Scientist: The target is a muconolactone isomerase domain-containing protein from Corynebacterium alimapuense: MPGQLFEGQLMSTWLIRLSAQLPAEMDPEARADLIERTRLAVEGWPEVQLWRLVGGWSVVAVVNSEHPHELIVELPLYPWLTVNIEPLAAF

The starting antibody Fv is: VH: EVQLQQSGPDLVKPGASVKISCKTSGYTFTDYAIHWVKQSHGKSLEWIGGINPLTGKTSYNQKFKDKATMTVDKSSSTGYMELRSLTSEDSAVYYCTRANGYLYAPSAFDYWGQGTLVTVSS VL: DIQMTQTTSSLSASLGDRVTITCSASQGVSGLLNWYQQKPDGTVKLLIYYTTLKQSGVPSRFSGSGSGTDYSLTISNLEPEDIATYYCQQGKSNPVTFGGGTKLEIK

Predicted complex (target, then binder):
């Protein structure tokens, strides 16, 4: 849809990028458990589109939400996440 | 510096209620859950529950769901726990603590209040 | 519910000793095992979380290890300020639960 602008394209559509920086000394079982819990949580976001980046735990998501921060702070890996949230609009 | 400052000790009568405060500072209040822990004299620590200060959502230990009510006040960065229908079994030190993560497991409690002694007189 | 057991309730050791405090769980906790120090005045601090990670400000003489159901806290060189009760806690599933504590005294 090149050249189209949609007035009111919602601030409710967000690009979310998450990258985890886990300590090297983290217990391997704890690491695996926290990663799995976080994956399940992100996959459970309503109507999310997800991509995983290769080479570590990193996720790109497109979500519709009034409060994207509320989704992120509940993630088990939150203490080790670098978070980037940007609003999206359609062309 | 992260700090959790609790209200002072309370001496209360059986059947009454008490509300304990936990004023936080040194971090963004809505980024971390507040949890509450009971320690009876000479006994281990028991988890009571946690509250998400951003949304107000709670999770209670089933043992305490009819005893405790947790709330927050975002404007003062303060958590509260009310204990109702007090008996001698409720006499304990009560701690507020911050989870290293949010409301649900896995939980590690990285900063603790100083504790509030509640004494229920016979 | 996951039960946490610290079979040693009280332990005496000399300054400079290596001290090990053990903790077992009724089922596996996947390394989501934390250690706390409670001083005689009631002050509680996190020492070790997720089995091996040190909380900020914790002396290097403290370390944690273990897997599955069996976990340990080690103090490699006991100092006077280490007089305290030490609790383990599992963070795997709600309700999170604590061990009964090990009171450490210096002879």
């Amino acid at each position: 849809m090149p050249g189209q602008l949609f007035e009111g394209q919602l601030m409710s559509t967000w690009l979310i990028r998450l990258s985890a920086q886990l300590p090297a000394e983290m217990d391997p079982e704890a690491r695996a458990d926290l990663i799995e819990r976080t994956r399940l949580a992100v996959e459970g976001w309503p109507e999310v589109q997800l991509w995983r980046l290769v080479g570590g735990w990193s996720v790109v998501a497109v979500v519709n939400s009034e409060h994207p921060h509320e989704l992120i702070v509940e993630l088990p890996l939150y203490p080790w996440l670098t978070v980037n949230i940007e609003p999206l609009a359609a062309f | 510096e992260v700090q959790l400052q609790q209200s002072g000790p309370d001496l209360v009568k059986p059947g009454a209620s008490v509300k304990i405060s936990c004023k936080t500072s040194g971090y963004t209040f809505t980024d971390y859950a507040i949890h509450w822990v009971k320690q009876s004299h000479g006994k281990s620590l028991e988890w009571i529950g946690g509250i998400n200060p951003l949304t107000g959502k709670t999770s209670y230990n089933q043992k305490f769901k009819d005893k405790a009510t947790m709330t927050v006040d975002k404007s003062s960065s303060t958590g509260y726990m009310e204990l109702r229908s007090l008996t001698s079994e409720d006499s304990a030190v009560y701690y507020c603590t911050r989870a290293n993560g949010y409301l649900y497991a896995p939980s590690a409690f990285d900063y603790w209040g100083q504790g509030t002694l509640v004494t229920v007189s016979s | 519910d996951i039960q946490m057991t610290q079979t040693t309730s009280s332990l005496s050791a000399s300054l400079g000793d290596r001290v090990t405090i053990t903790c077992s769980a009724s089922q596996g906790v996947s390394g989501l095992l934390n250690w706390y120090q409670q001083k005689p005045d009631g002050t509680v601090k996190l020492l070790i979380y997720y089995t091996t990670l040190k909380q900020s400000g914790v002396p290097s003489r403290f370390s944690g290890s273990g897997s599955g159901t069996d976990y340990s806290l080690t103090i490699s060189n006991l100092e006077p300020e280490d007089i305290a009760t030490y609790y383990c806690q599992q963070g795997k599933s709600n309700p999170v639960t604590f061990g009964g504590g090990t009171k450490l005294e210096i002879k």

Where is the site?

Colleague: It spans helical target residues, including Asp33, Leu34 and Val73, and loop residues, including Glu74, Pro79 and Trp80. Antibody residues are marked heavy or light and numbered sequentially along each chain. All structures and binding outcomes here are computational estimates, not measurements.

Scientist: Heavy Tyr104 and Ser107 lack steady contacts, while light Lys92 salt-bridges target Asp33. Is heavy Y104F + heavy S107D + light K92S a gain, a loss or neutral?

Colleague: A large predicted loss, with no reliable pose. Removing the salt bridge or adding an acid against this acidic site could be responsible.

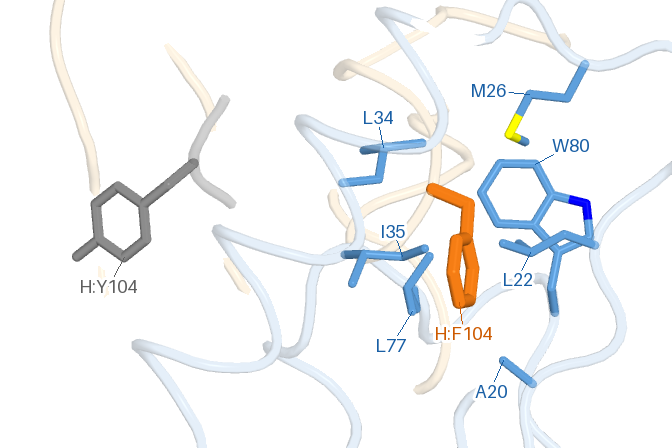
Heavy Y104F overlaid on the earlier pose, with the old side chain gray, the new one orange and target residues, including Leu34 and Trp80, blue. In every panel, a dashed line is a polar contact in that particular model; a bond that most other predictions lack is treated as absent in the text.

Scientist: Heavy Asn100 in CDR-H3 grazes target Pro79. What would you anticipate from N100L?

Colleague: A predicted improvement, making this our template, the design to build on. Leucine packs against Pro79, whose nonpolar ring probably suits it better than an amide.

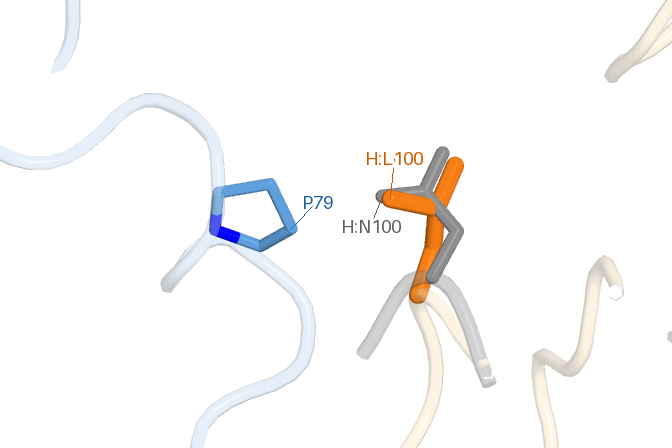
Heavy N100L beside target Pro79.

Scientist: Heavy Leu103 brushes target Glu74. Could L103I weaken the interaction?

Colleague: Unlikely; predicted binding stays similar, so the template stands. Isoleucine makes no steady contact, and heavy Ala105 loses its backbone hydrogen bond to target Arg37, apparently at little cost.

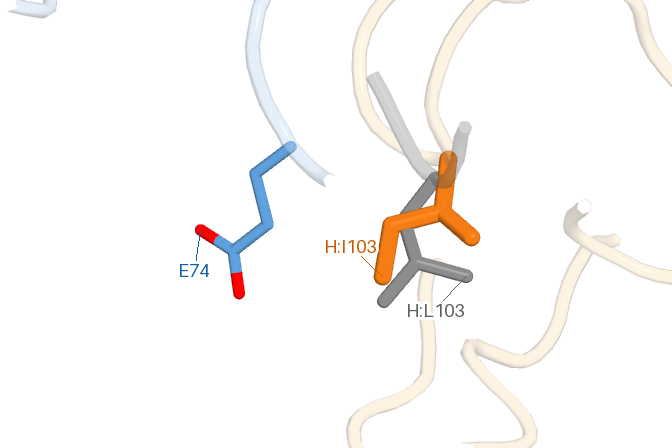
Heavy L103I with target Glu74.

Scientist: I'm considering heavy D31S + heavy Y32L + heavy L54Y + light G91S. Heavy Asp31 skims target Tyr78, heavy Leu54 rests on target His69 and Glu70, and the others lack steady contacts. Worth it?

Colleague: Probably not; binding is predicted to fall. Heavy Tyr54 keeps only Glu70, light Ser91 grazes target Arg37, and heavy Ala105's bond disappears. Reduced packing may contribute.

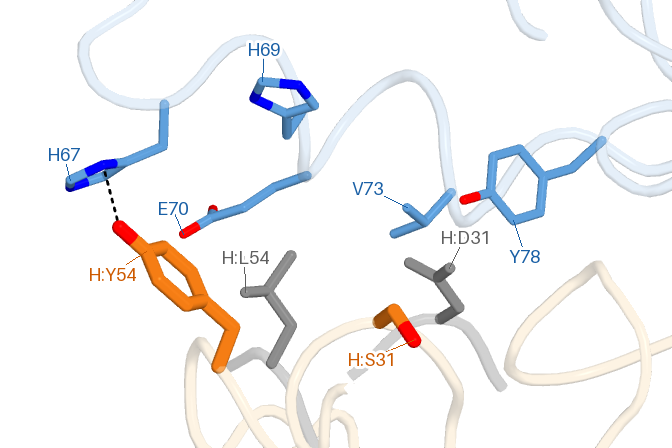
Heavy L54Y + D31S with target His69, Glu70 and Tyr78.

Scientist: Take heavy Y32H + L103I + Y104F + A108P, where only heavy Leu103 and Tyr104 touch the target, faintly, at Glu74. Does it retain, exceed or fall short of the template's binding?

Colleague: It is predicted to exceed it, and becomes the template. Heavy Phe104 packs against Glu74, although heavy Ala105's bond goes. Proline may stiffen CDR-H3, but no single substitution can take the credit.

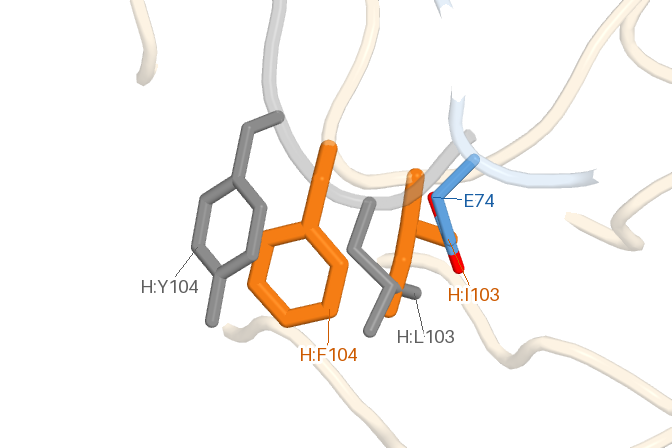
Heavy Y104F + L103I with target Glu74.

Scientist: Light Ser30 hydrogen-bonds to target Ala30 and Asp33, light Leu32 covers both and target Leu34, and light Lys92 pairs with Asp33. How would you label light S30N + L32Y + K92Q: gain, loss or neutral?

Colleague: A large computed loss. Light Tyr32 and Gln92 add hydrogen bonds, but light Asn30 lacks serine's bond to Asp33, and the salt bridge vanishes. Neutral partners may not replace that charge pairing.

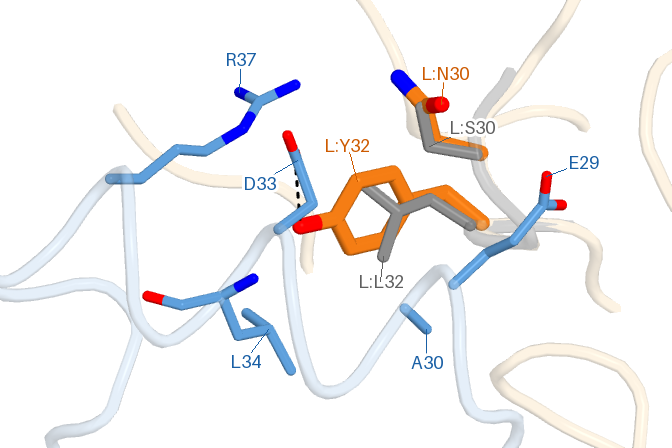
Light L32Y + S30N with target Ala30, Asp33 and Leu34.

Scientist: Light Asn94 in CDR-L3 has no steady contact. What would you expect from N94A?

Colleague: Essentially no predicted change, so the template stays. Alanine makes no contact either, which probably explains it, though heavy Phe104 loses its packing on target Glu74.

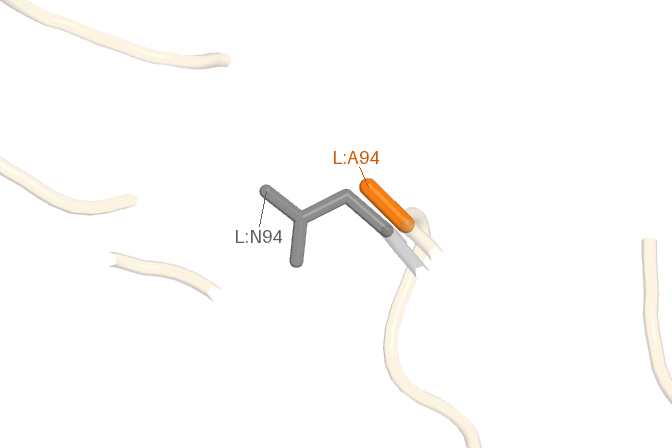
Light N94A, with no target residue close enough to draw.

Scientist: Heavy Tyr102 lies against target Val73, Glu74 and Tyr78. Light Ser30 bonds to target Ala30 and Asp33, and light Thr52 to the target backbone at Glu25 and Asp27. Could heavy Y102Q + light S30P + light T52W weaken binding?

Colleague: Yes, a steep drop is predicted. Glutamine misses Tyr78, proline loses Asp33, and tryptophan trades the Asp27 bond for packing. New heavy-chain contacts elsewhere apparently cannot compensate.

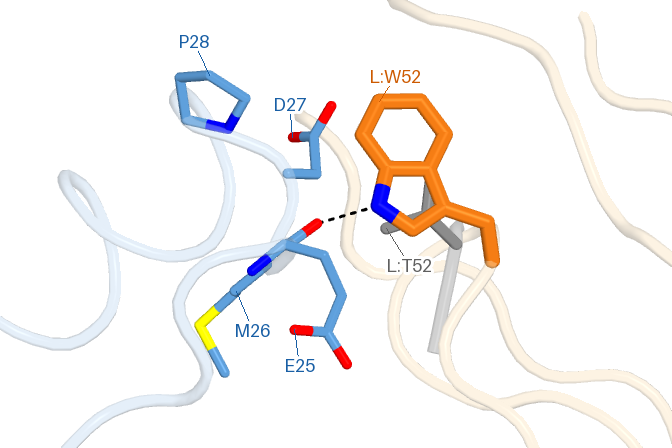
Light T52W with target Glu25, Met26, Asp27 and Pro28.

Scientist: Heavy Gly56 and Ser107 lack steady contacts, and light framework Tyr49 just reaches target Trp80. Is heavy G56D + heavy S107G + light Y49F worth trying?

Colleague: Probably, yes. A gain is predicted, and this mutant becomes the template. Contacts at those positions are unchanged, so the effect may be indirect: heavy Ile103 gains a backbone hydrogen bond to target Glu74, while light Lys92 loses both a backbone bond and a like-charge encounter with target Arg37.

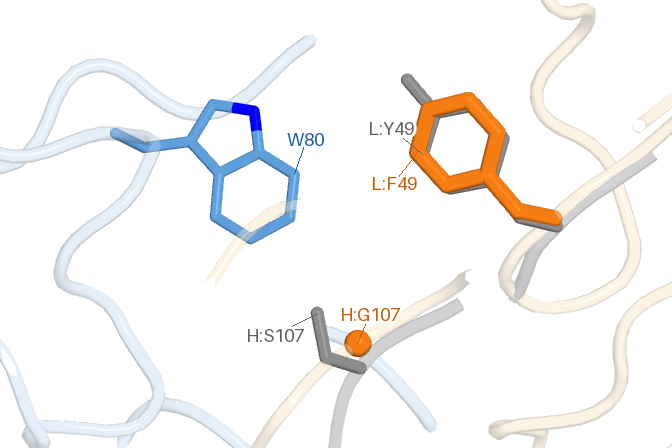
Light Y49F + heavy S107G with target Trp80.

Scientist: Light Gly31 in CDR-L1 skims target Asp27, Glu29 and Ala30. Is G31L a gain, a loss or neutral?

Colleague: A large predicted loss, and the antibody cannot be placed confidently. There is probably too little room for leucine.

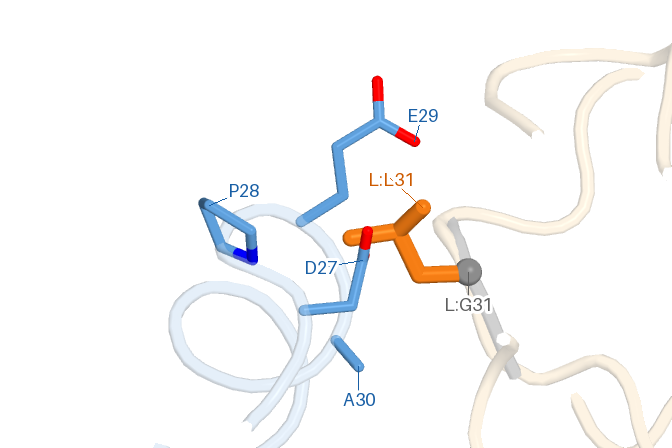
Light G31L overlaid on the earlier pose, with target Asp27 through Ala30.

Scientist: Heavy Ile103 bonds to target Glu74, light Leu32 covers target Ala30, Asp33 and Leu34, and heavy Ala99 and light Gly91 lack steady contacts. What do you anticipate from heavy A99G + heavy I103L + light L32F + light G91A?

Colleague: A sharp predicted decline. Those contacts persist, but light Ser30, Tyr50 and Thr52 each lose an interaction. The bulkier phenylalanine may displace its neighbors, though its effect is not isolated.

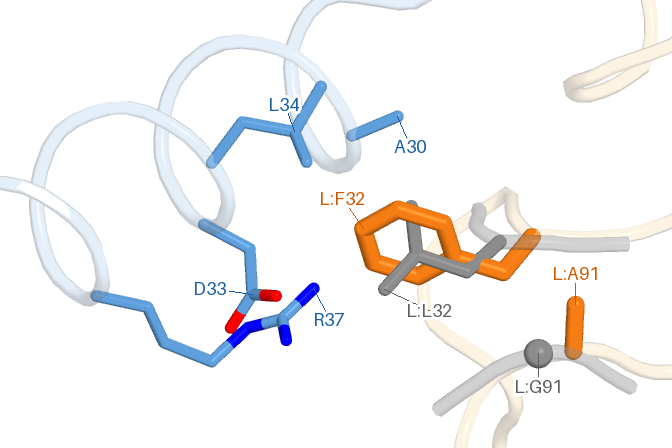
Light L32F + G91A with target Ala30, Asp33, Leu34 and Arg37.

Scientist: Light Tyr50 in CDR-L2 nestles against target Ala30, Leu34 and Trp80. Does Y50F retain, exceed or fall short of the template's binding?

Colleague: It falls short in the prediction. Phenylalanine touches the same residues, so the hydroxyl seems to matter in a way the contacts don't explain.

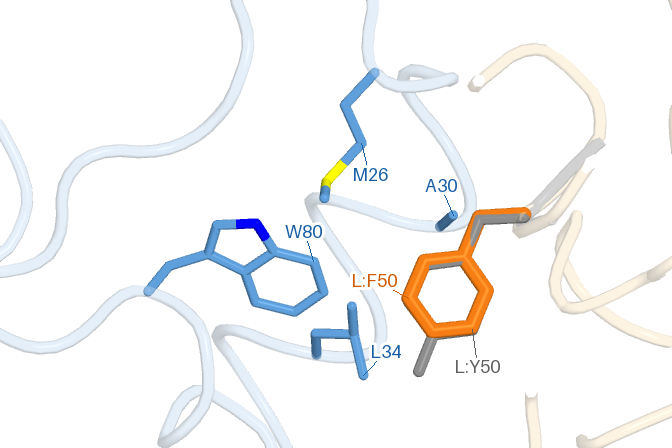
Light Y50F with target Ala30, Leu34 and Trp80.

Scientist: Heavy Leu54 meets target Val73, heavy Tyr102 spans target Val73, Glu74 and Tyr78, and light Leu53 covers target Pro23, Glu25 and Met26. Label heavy L54F + heavy Y102D + light L53I as gain, loss or neutral.

Colleague: A large predicted loss, leaving no dependable pose. Replacing an aromatic ring with an acid beside Glu74 is one plausible cause.

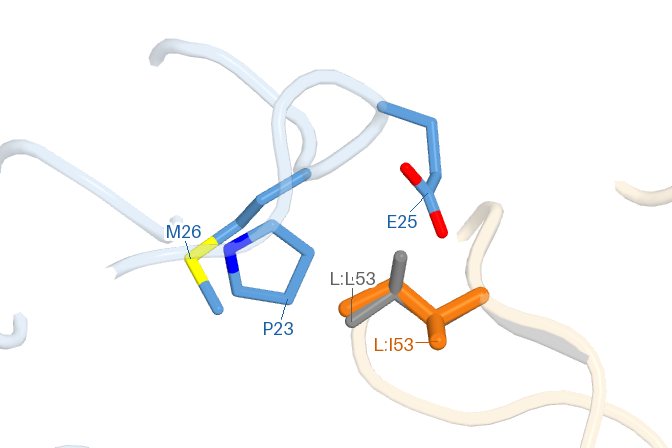
Light L53I with target Pro23, Glu25 and Met26.

Scientist: Heavy Leu100 sits against target Pro79 and Trp80. What would L100E do?

Colleague: Binding is expected to decline. Glutamate keeps only Pro79 and heavy Tyr102 loses its packing, although heavy Lys57 gains a salt bridge to target Glu74. Like the original asparagine, glutamate seems too polar for this patch.

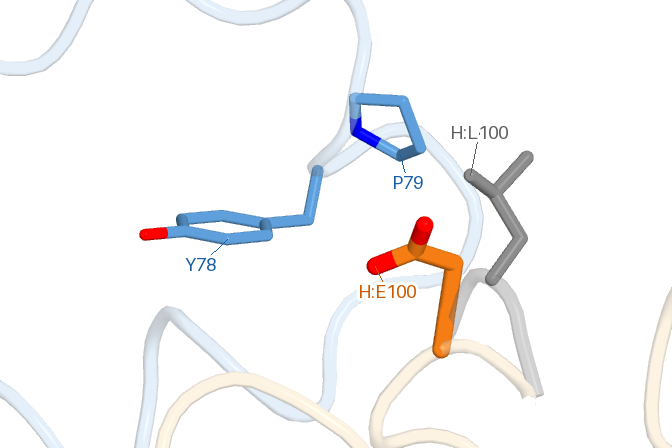
Heavy L100E with target Tyr78 and Pro79, the old binder overlaid on the new pose.

Scientist: Heavy Asn52 hydrogen-bonds to target Glu74, heavy Leu54 meets target Val73, and light Gly31 skims target Asp27, Glu29 and Ala30. Could heavy N52R + heavy L54W + light G31K weaken the interaction?

Colleague: Yes, greatly, by prediction. Arginine salt-bridges Glu74, lysine salt-bridges Asp27, and tryptophan shifts to target His69. However, light Ser30 loses its backbone bond to Ala30, and light Tyr50 and Thr51 lose packing. Crowding at light position 31 may again be the problem.

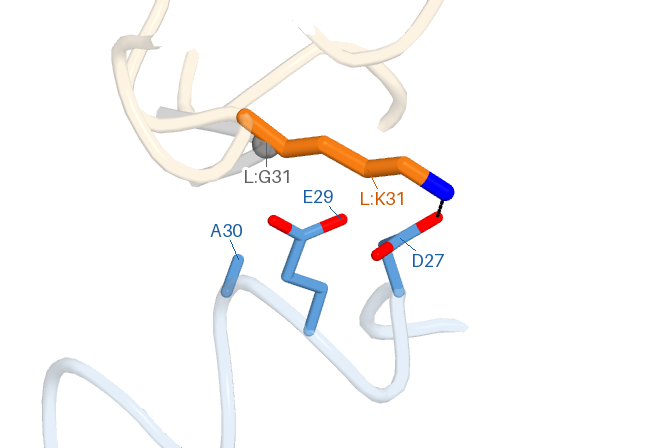
Light G31K with target Asp27, Glu29 and Ala30.

Scientist: Which design is best overall?

Colleague: The template carrying heavy Y32H + G56D + N100L + L103I + Y104F + S107G + A108P and light Y49F. It has a confidently modelled interface and is predicted to bind far better than the start: VH: EVQLQQSGPDLVKPGASVKISCKTSGYTFTDHAIHWVKQSHGKSLEWIGGINPLTDKTSYNQKFKDKATMTVDKSSSTGYMELRSLTSEDSAVYYCTRALGYIFAPGPFDYWGQGTLVTVSS VL: DIQMTQTTSSLSASLGDRVTITCSASQGVSGLLNWYQQKPDGTVKLLIFYTTLKQSGVPSRFSGSGSGTDYSLTISNLEPEDIATYYCQQGKSNPVTFGGGTKLEIK

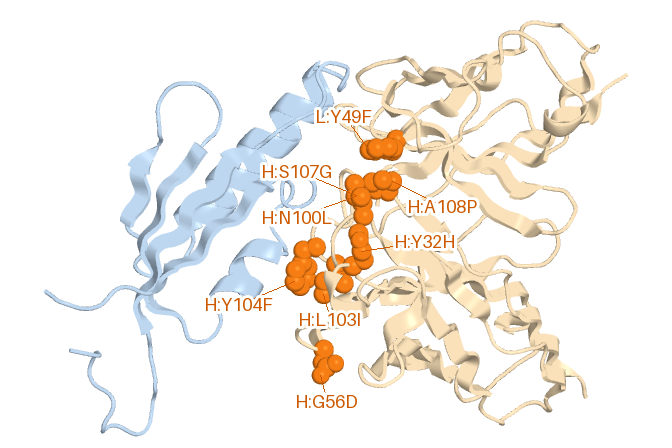
The final complex, with the target pale blue, the binder pale orange and changed side chains as orange spheres.

Scientist: What does this target want from a binder?

Colleague: The predictions favor nonpolar leucine at heavy 100 against target Pro79 and Trp80, and tyrosine over phenylalanine at light 50. Single substitutions support both.

Combined mutants suggest, less firmly, aromatic rings at heavy 102 and 104 and hydrogen bonds around target Glu74. They also favor light Ser30, Leu32 and Lys92 around target Asp33, and light Thr52 bonding to the target backbone.

Avoid enlarging light Gly31 or Leu32, or placing acids at heavy 100 or 102. Even on this acidic surface, extra salt bridges are not expected to rescue a disturbed fit.